# Varying a minibinder against a DUF3775 protein

The target is a DUF3775 domain-containing protein from Hyphomicrobiales.

Target sequence: MENTMTELAELGIATRKVCFILSKARQFDAKEGVTDPGSGSNAIDDGMVDVLEDDRSDPVEQELKSFIQDLDIDEQVDLVALAWLGRGDGAIGDWSRLQSDARYAHNTRTAAYLMGLPLLADYLAEGLSLFGESCEDFDAE

Starting binder sequence: MSYRERMKRYIKRLYAYIDELEDLIREAKELLNSGEAEKHPEQLARILKLIERAAKYIRIIAKKMQ

The two are predicted to dock like this:
């Protein structure tokens, strides 16, 4: 097949910022009792849930929303494109197209959109791995 | 949050997960149909892992609604 130049794809949002968002998204999902850290079948699935009842004022949710809203537009565009890449909307060679699609769709509801994605943390992790990046060193819980 | 409001939130999250699962399944089938899965089995494996996670999250939410 054609020569794929994955090195030409550049992620315009720093990996540390993506990892912060990923960490907060996992914290938010853990409060909702949905997070499964890599295991598909254990006792956690059956009822470990300690659900917080007032999630509208949830500090983790507000911190994540504010962080995303404070990113510049180029960073917000790349964050969305990265999530779409991780979701499988394309391969790394489609990065430029995904960026263009995200820029075209960009609006003031980017934070709400991303936080509405139930698999956001998973998408970001997969997208980062396609750039050769990982949050394993960042996970400071 | 009232029981009714919490239940409506769970239903909304179920719809969101089911919609994402549909998208993931479509992507997996496209890889299989195009022959890209044979060339890039790791890409298919990533999508299948995400499908598994989406299904697990759906099950967890459904249990919470009981």

All structures and binding outcomes here are computational predictions, and none comes from an assay.

## 1. Positions 9 and 57

The starting binder is our first template, the design to beat. We mutate R to M at position 9, in its first helix, and Y to W at position 57, in its second. R9 grazes target V51, while Y57 rests against target V34, T35 and L119 and hydrogen-bonds to D122.

Binding drops, per the model, and the template stays. The variant has no reliable placement on the target, so contacts cannot tell us which mutation is responsible.

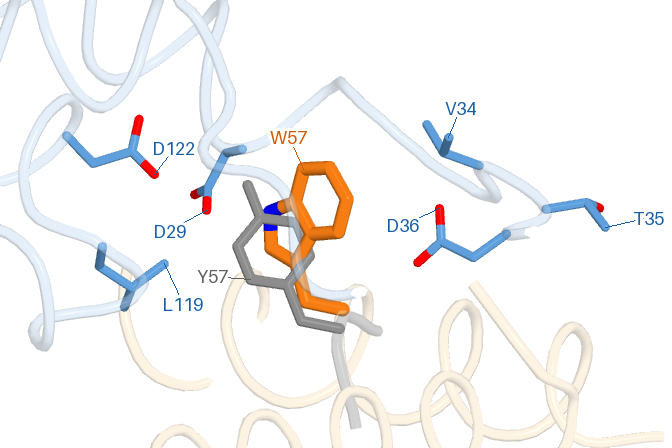
Y to W at position 57 near target V34, L119 and D122, with the old side chain gray, the new one orange and target residues blue. The close-ups each come from a single predicted structure, whose polar contacts are dashed; the text follows the consensus of the predictions, so the two can differ.

## 2. Position 13

This step mutates R to N at position 13, where the first helix forms a salt bridge with target D29.

If this mutation is introduced, the predicted verdict is impaired binding, so R13 stays. The new pose is uncertain, but a short, neutral asparagine probably cannot replace the charge pairing.

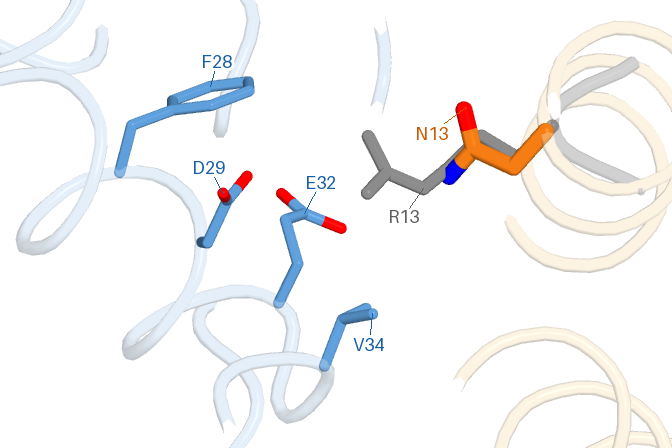
R to N at position 13, with the variant laid onto the template's pose, near target F28, D29, E32 and V34.

## 3. Position 40

Next comes H to N at position 40, a binder loop residue with no consistent target contact.

Our model estimates that this boosts binding, and the variant becomes the template. N40 brushes target A91 and the binder shifts. Its R53 no longer sits near the like-charged target R26, and its I60 leaves target V34. Relief of repulsion may explain more than the faint new contact does.

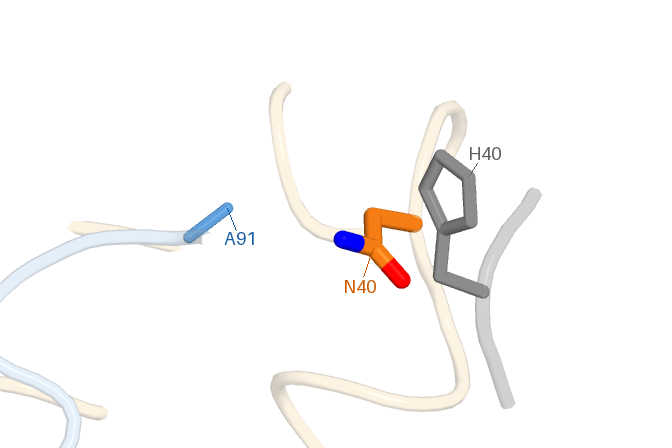
H to N at position 40, beside target A91.

## 4. Positions 9 and 57

We pair R to M at position 9 with Y to Q at position 57. In this template, R9 forms a salt bridge with target E32, and Y57 lies against target L119 and hydrogen-bonds to D122.

Modelled binding drops sharply, and neither mutation is kept. No dependable pose emerges. Losing the charge, the aromatic ring or both could be the cause.

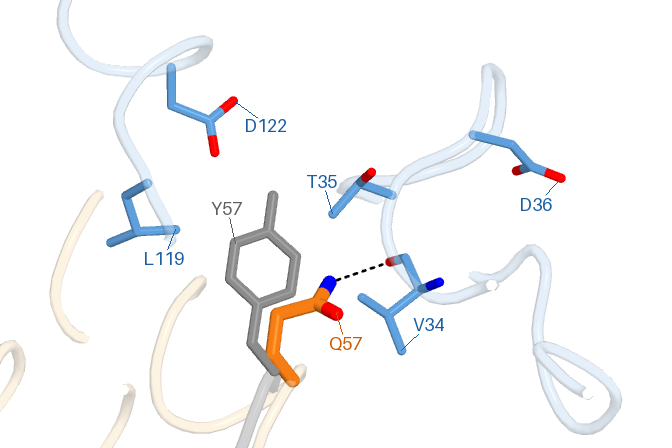
Y to Q at position 57, near target V34, L119 and D122.

## 5. Position 11

Here we mutate I to A at position 11, a first-helix residue that makes no lasting contact with the target.

The predicted verdict is improved binding, and A11 joins the template. Alanine makes no lasting contact either, but the pose shifts and binder K64 meets target G33. The benefit seems indirect, and the contacts do not reveal how it arises.

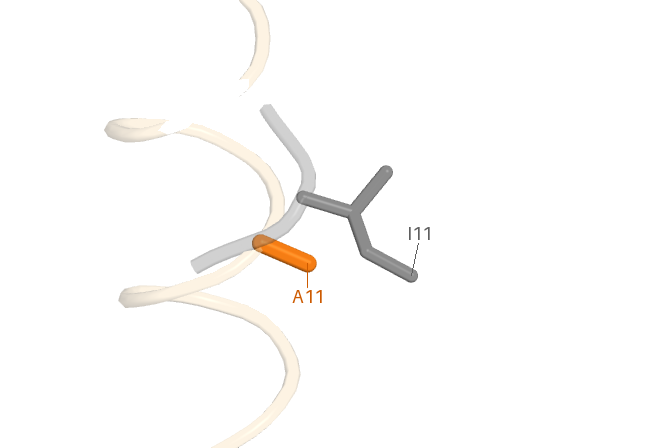
I to A at position 11, with no target residue close enough to draw.

## 6. Position 1

This step mutates M to Q at position 1, where the binder's terminal methionine leans on target E53.

Our model estimates that binding hardly changes, so the template stays. Q1 has no stable target contact, which suggests that the methionine's contact is worth little.

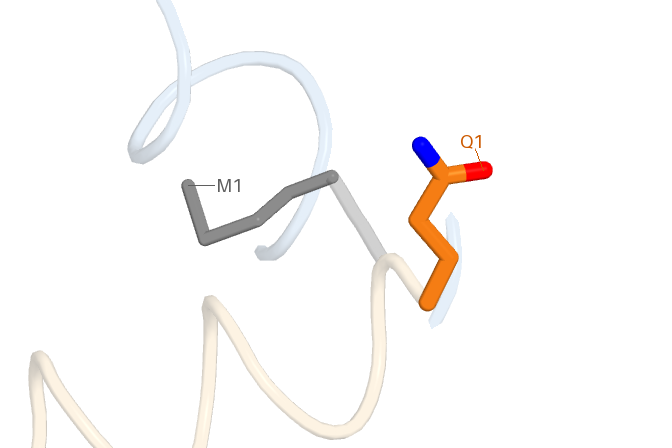
M to Q at position 1, with the old binder laid onto the new pose and no target residue close enough to draw.

## 7. Position 49

We mutate K to R at position 49, where the second helix forms a salt bridge with target E126.

Binding rises greatly, per the model, and R49 enters the template. The bridge to E126 persists. Binder R46 gains hydrogen bonds to the backbone of target L85 and G90, while binder E20 loses its salt bridge with target R87. Arginine's broader charged group may hold E126 in a geometry that also seats R46 better.

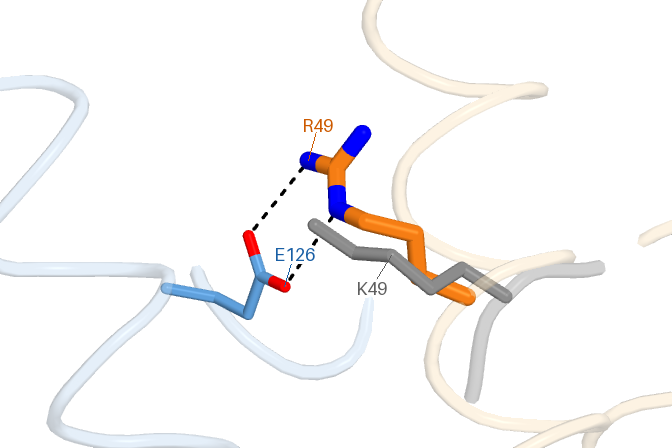
K to R at position 49, beside target E126.

## 8. Position 42

Next is E to M at position 42. This glutamate, early in the binder's second helix, only skims target L130.

With methionine there, the predicted verdict is severely impaired binding, and E42 stays. M42 finds no steady partner and the pose shifts. Binder E20 regains its bridge to target R87, but binder Y17 leaves target L119, binder R46 loses its bond to target L85, and binder Y57 no longer presses against target D122. A residue at the rim may thus influence how the whole binder sits.

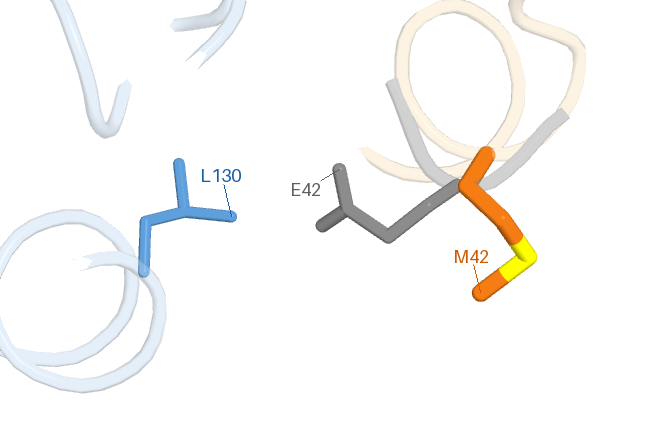
E to M at position 42, beside target L130.

## 9. Position 57

We mutate Y to L at position 57. The tyrosine nestles against target V34, L119 and D122, and hydrogen-bonds to D122.

Our model estimates that this greatly diminishes binding, so we keep Y57. Leucine retains only the V34 contact. Hydrophobicity alone seems insufficient, perhaps because a short, branched side chain cannot cover the surface that a flat ring does.

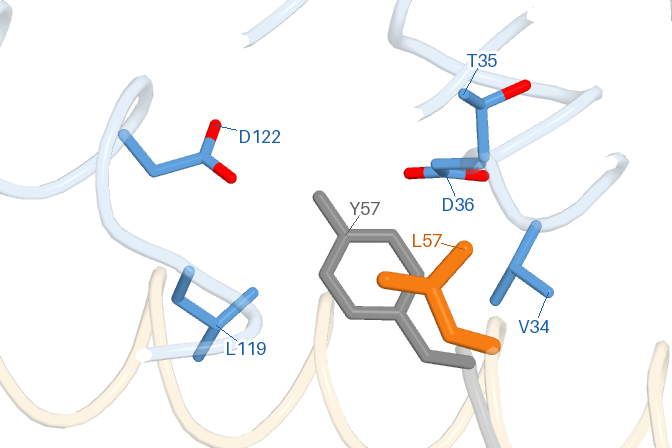
Y to L at position 57, near target V34, L119 and D122.

## 10. Position 24

This step mutates L to F at position 24, in the first helix. The leucine lightly contacts target R87, L119 and Y123.

Predicted binding falls steeply, and the template is unchanged. The variant cannot be placed with confidence, so any reason is tentative, but the space beside leucine may be too tight for a rigid ring.

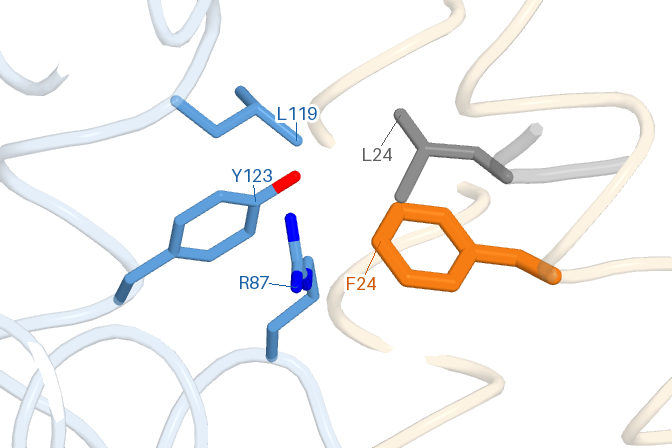
L to F at position 24, near target R87, L119 and Y123.

## 11. Positions 10 and 42

We combine Y to H at position 10, in the first helix, with E to P at position 42. Y10 grazes target E32, and E42 grazes target L130.

If both are introduced, the computed verdict is much weaker binding, so neither is kept. Neither new residue holds a target contact. Binder E27 gains a salt bridge with target R87, but binder R46 and L50 lose their packing against target L130 and D122, respectively. Proline may disturb the helix, though its effect cannot be separated from histidine's.

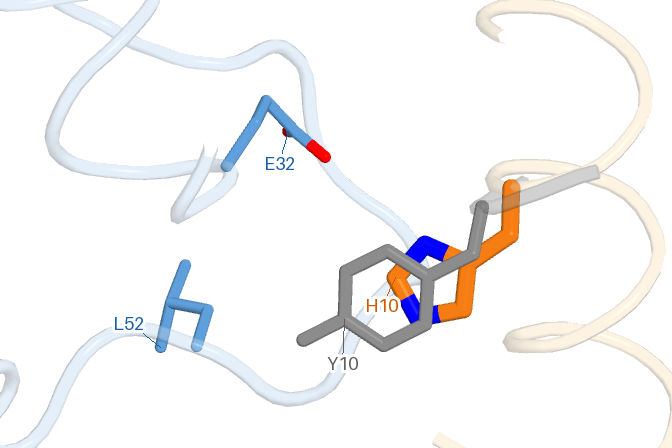
Y to H at position 10, near target E32 and L52.

## 12. Position 17

Here we mutate Y to W at position 17. This first-helix tyrosine lies against target V34, P118 and L119 and hydrogen-bonds to the backbone of P118.

Our model estimates a large loss of binding, and Y17 stays. There is no trustworthy pose to inspect. Plausibly, tryptophan is too wide for this site and cannot offer a hydrogen bond where the hydroxyl does.

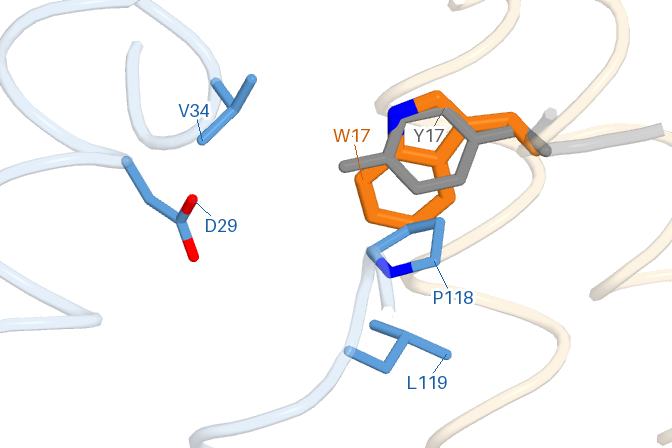
Y to W at position 17, near target V34, P118 and L119.

## 13. Positions 27 and 50

We mutate E to L at position 27, in the first helix, and L to N at position 50, in the second. E27 sits near the like-charged target D89, and L50 rests on target R87, D122 and Y123.

Binding rises, per the model, and both mutations enter the template. L27 lies along target R87, G88 and D89. N50 hydrogen-bonds to the backbone of target G86 and R87 and still touches Y123. Binder R53 adds a salt bridge with target E126, and binder A54 meets target L119. Removing repulsion and satisfying backbone polar groups may both help, but neither mutation is tested alone.

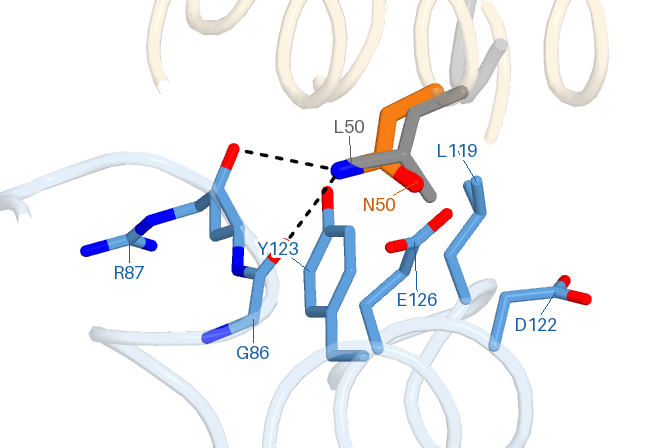
L to N at position 50, near target G86, R87 and Y123.

## 14. Positions 6 and 57

This step pairs R to K at position 6 with Y to F at position 57. R6, in the first helix, has no regular target contact. Y57 touches target V34, L119 and D122 and hydrogen-bonds to the last.

The predicted verdict is essentially no change in binding, so the template stays. K6 brushes target D50 and L52, F57 keeps only target L119, and some packing by binder E20, L27 and A54 is lost. Unless K6 compensates, the ring at position 57 appears to matter more than its hydrogen bond.

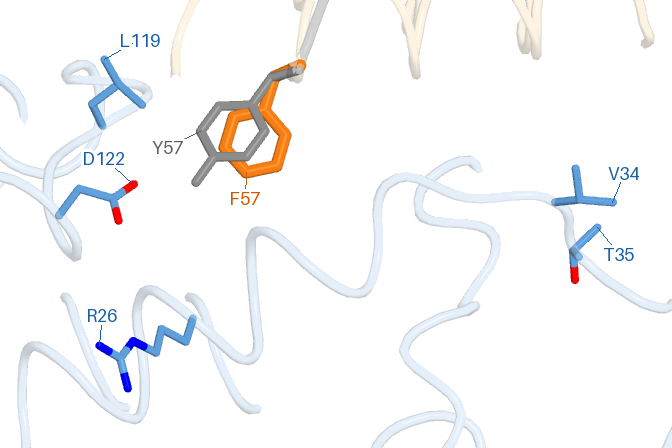
Y to F at position 57, near target V34, L119 and D122.

## 15. Position 1

We mutate M to E at position 1. In this template the methionine just reaches target D50.

Our model estimates about the same binding, and M1 remains. E1 lies against target E53 despite their like charges. As with glutamine, the chain's end seems tolerant, perhaps because it is mobile.

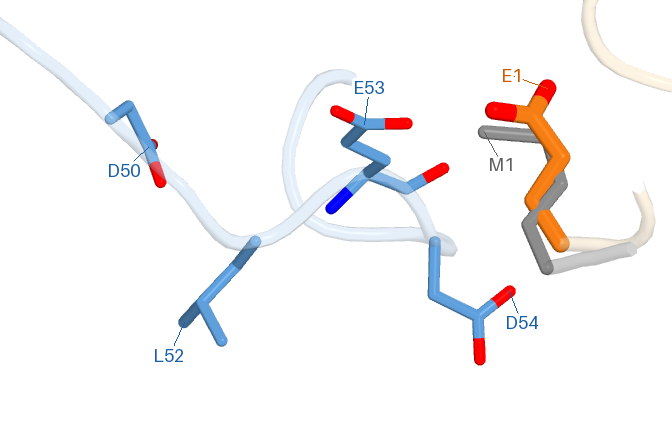
M to E at position 1, near target D50, L52, E53 and D54.

## 16. Positions 10 and 46

We combine Y to H at position 10 with R to Y at position 46. Y10 skims target E32. R46, in the second helix, hydrogen-bonds to the backbone of target L85 and G90 and lies against G86, E126 and L130.

Modelled binding drops sharply, and both mutations are discarded. H10 has no steady contact, and Y46 touches target E126 and L130 without the backbone bonds. The pose shifts, costing binder L27 and A54 some packing, although binder E20 and Q43 gain polar contacts. Losing arginine's hydrogen bonds is a plausible cause, but histidine may contribute.

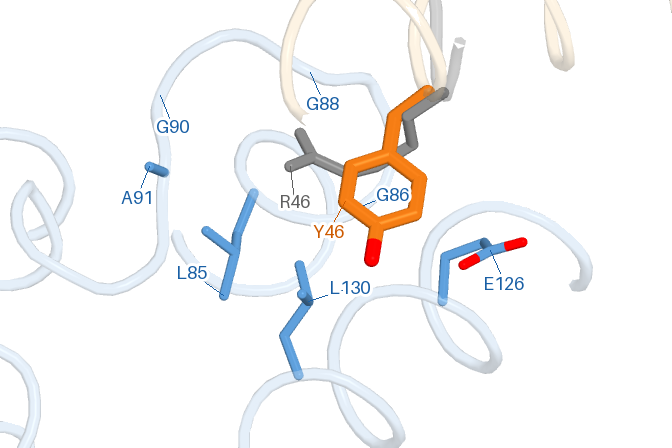
R to Y at position 46, near target L85, G90, E126 and L130.

## What this target wants from a binder

The best design is the template from step 13: MSYRERMKRYAKRLYAYIDELEDLIRLAKELLNSGEAEKNPEQLARILRNIERAAKYIRIIAKKMQ

It carries A11, L27, N40, R49 and N50, and is predicted to bind far better than the start.

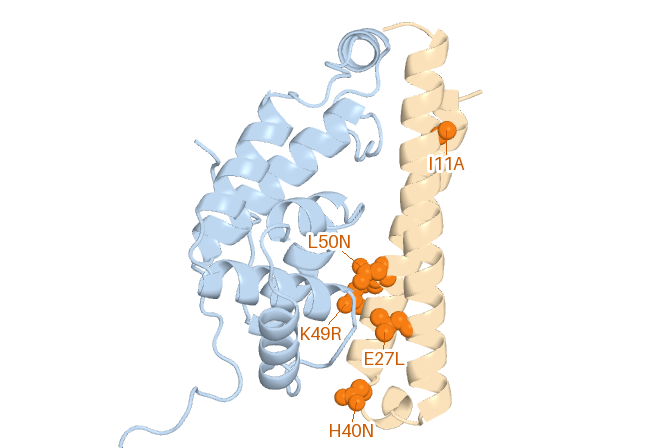
The whole final complex, with the target pale blue, the binder pale orange and side chains that differ from the start as orange spheres.

The predictions favor aromatic rings of the right size over target V34, P118 and L119. That means tyrosine at binder position 17, and tyrosine or probably phenylalanine at 57. Nearby, binder E20 hydrogen-bonds to target Y123.

They also favor arginines facing the target's acidic residues. Binder R13 pairs with target D29, and binder R49 outperforms lysine at target E126. Binder R9 and R53 form further salt bridges, though neither is varied alone.

Along target L85 to G90, the favored design offers hydrogen bonds to the backbone from Q43, R46 and N50, and places an uncharged L27 beside target D89. Away from the main contacts, binder A11, N40 and E42 are preferred, apparently for their influence on the pose, while position 1 matters little.

The predictions argue against asparagine at binder position 13, tryptophan at 17, phenylalanine at 24, methionine at 42 and leucine at 57. Methionine at 9, histidine at 10, proline at 42, tyrosine at 46 and tryptophan or glutamine at 57 are also suspect, but are seen only in paired mutations.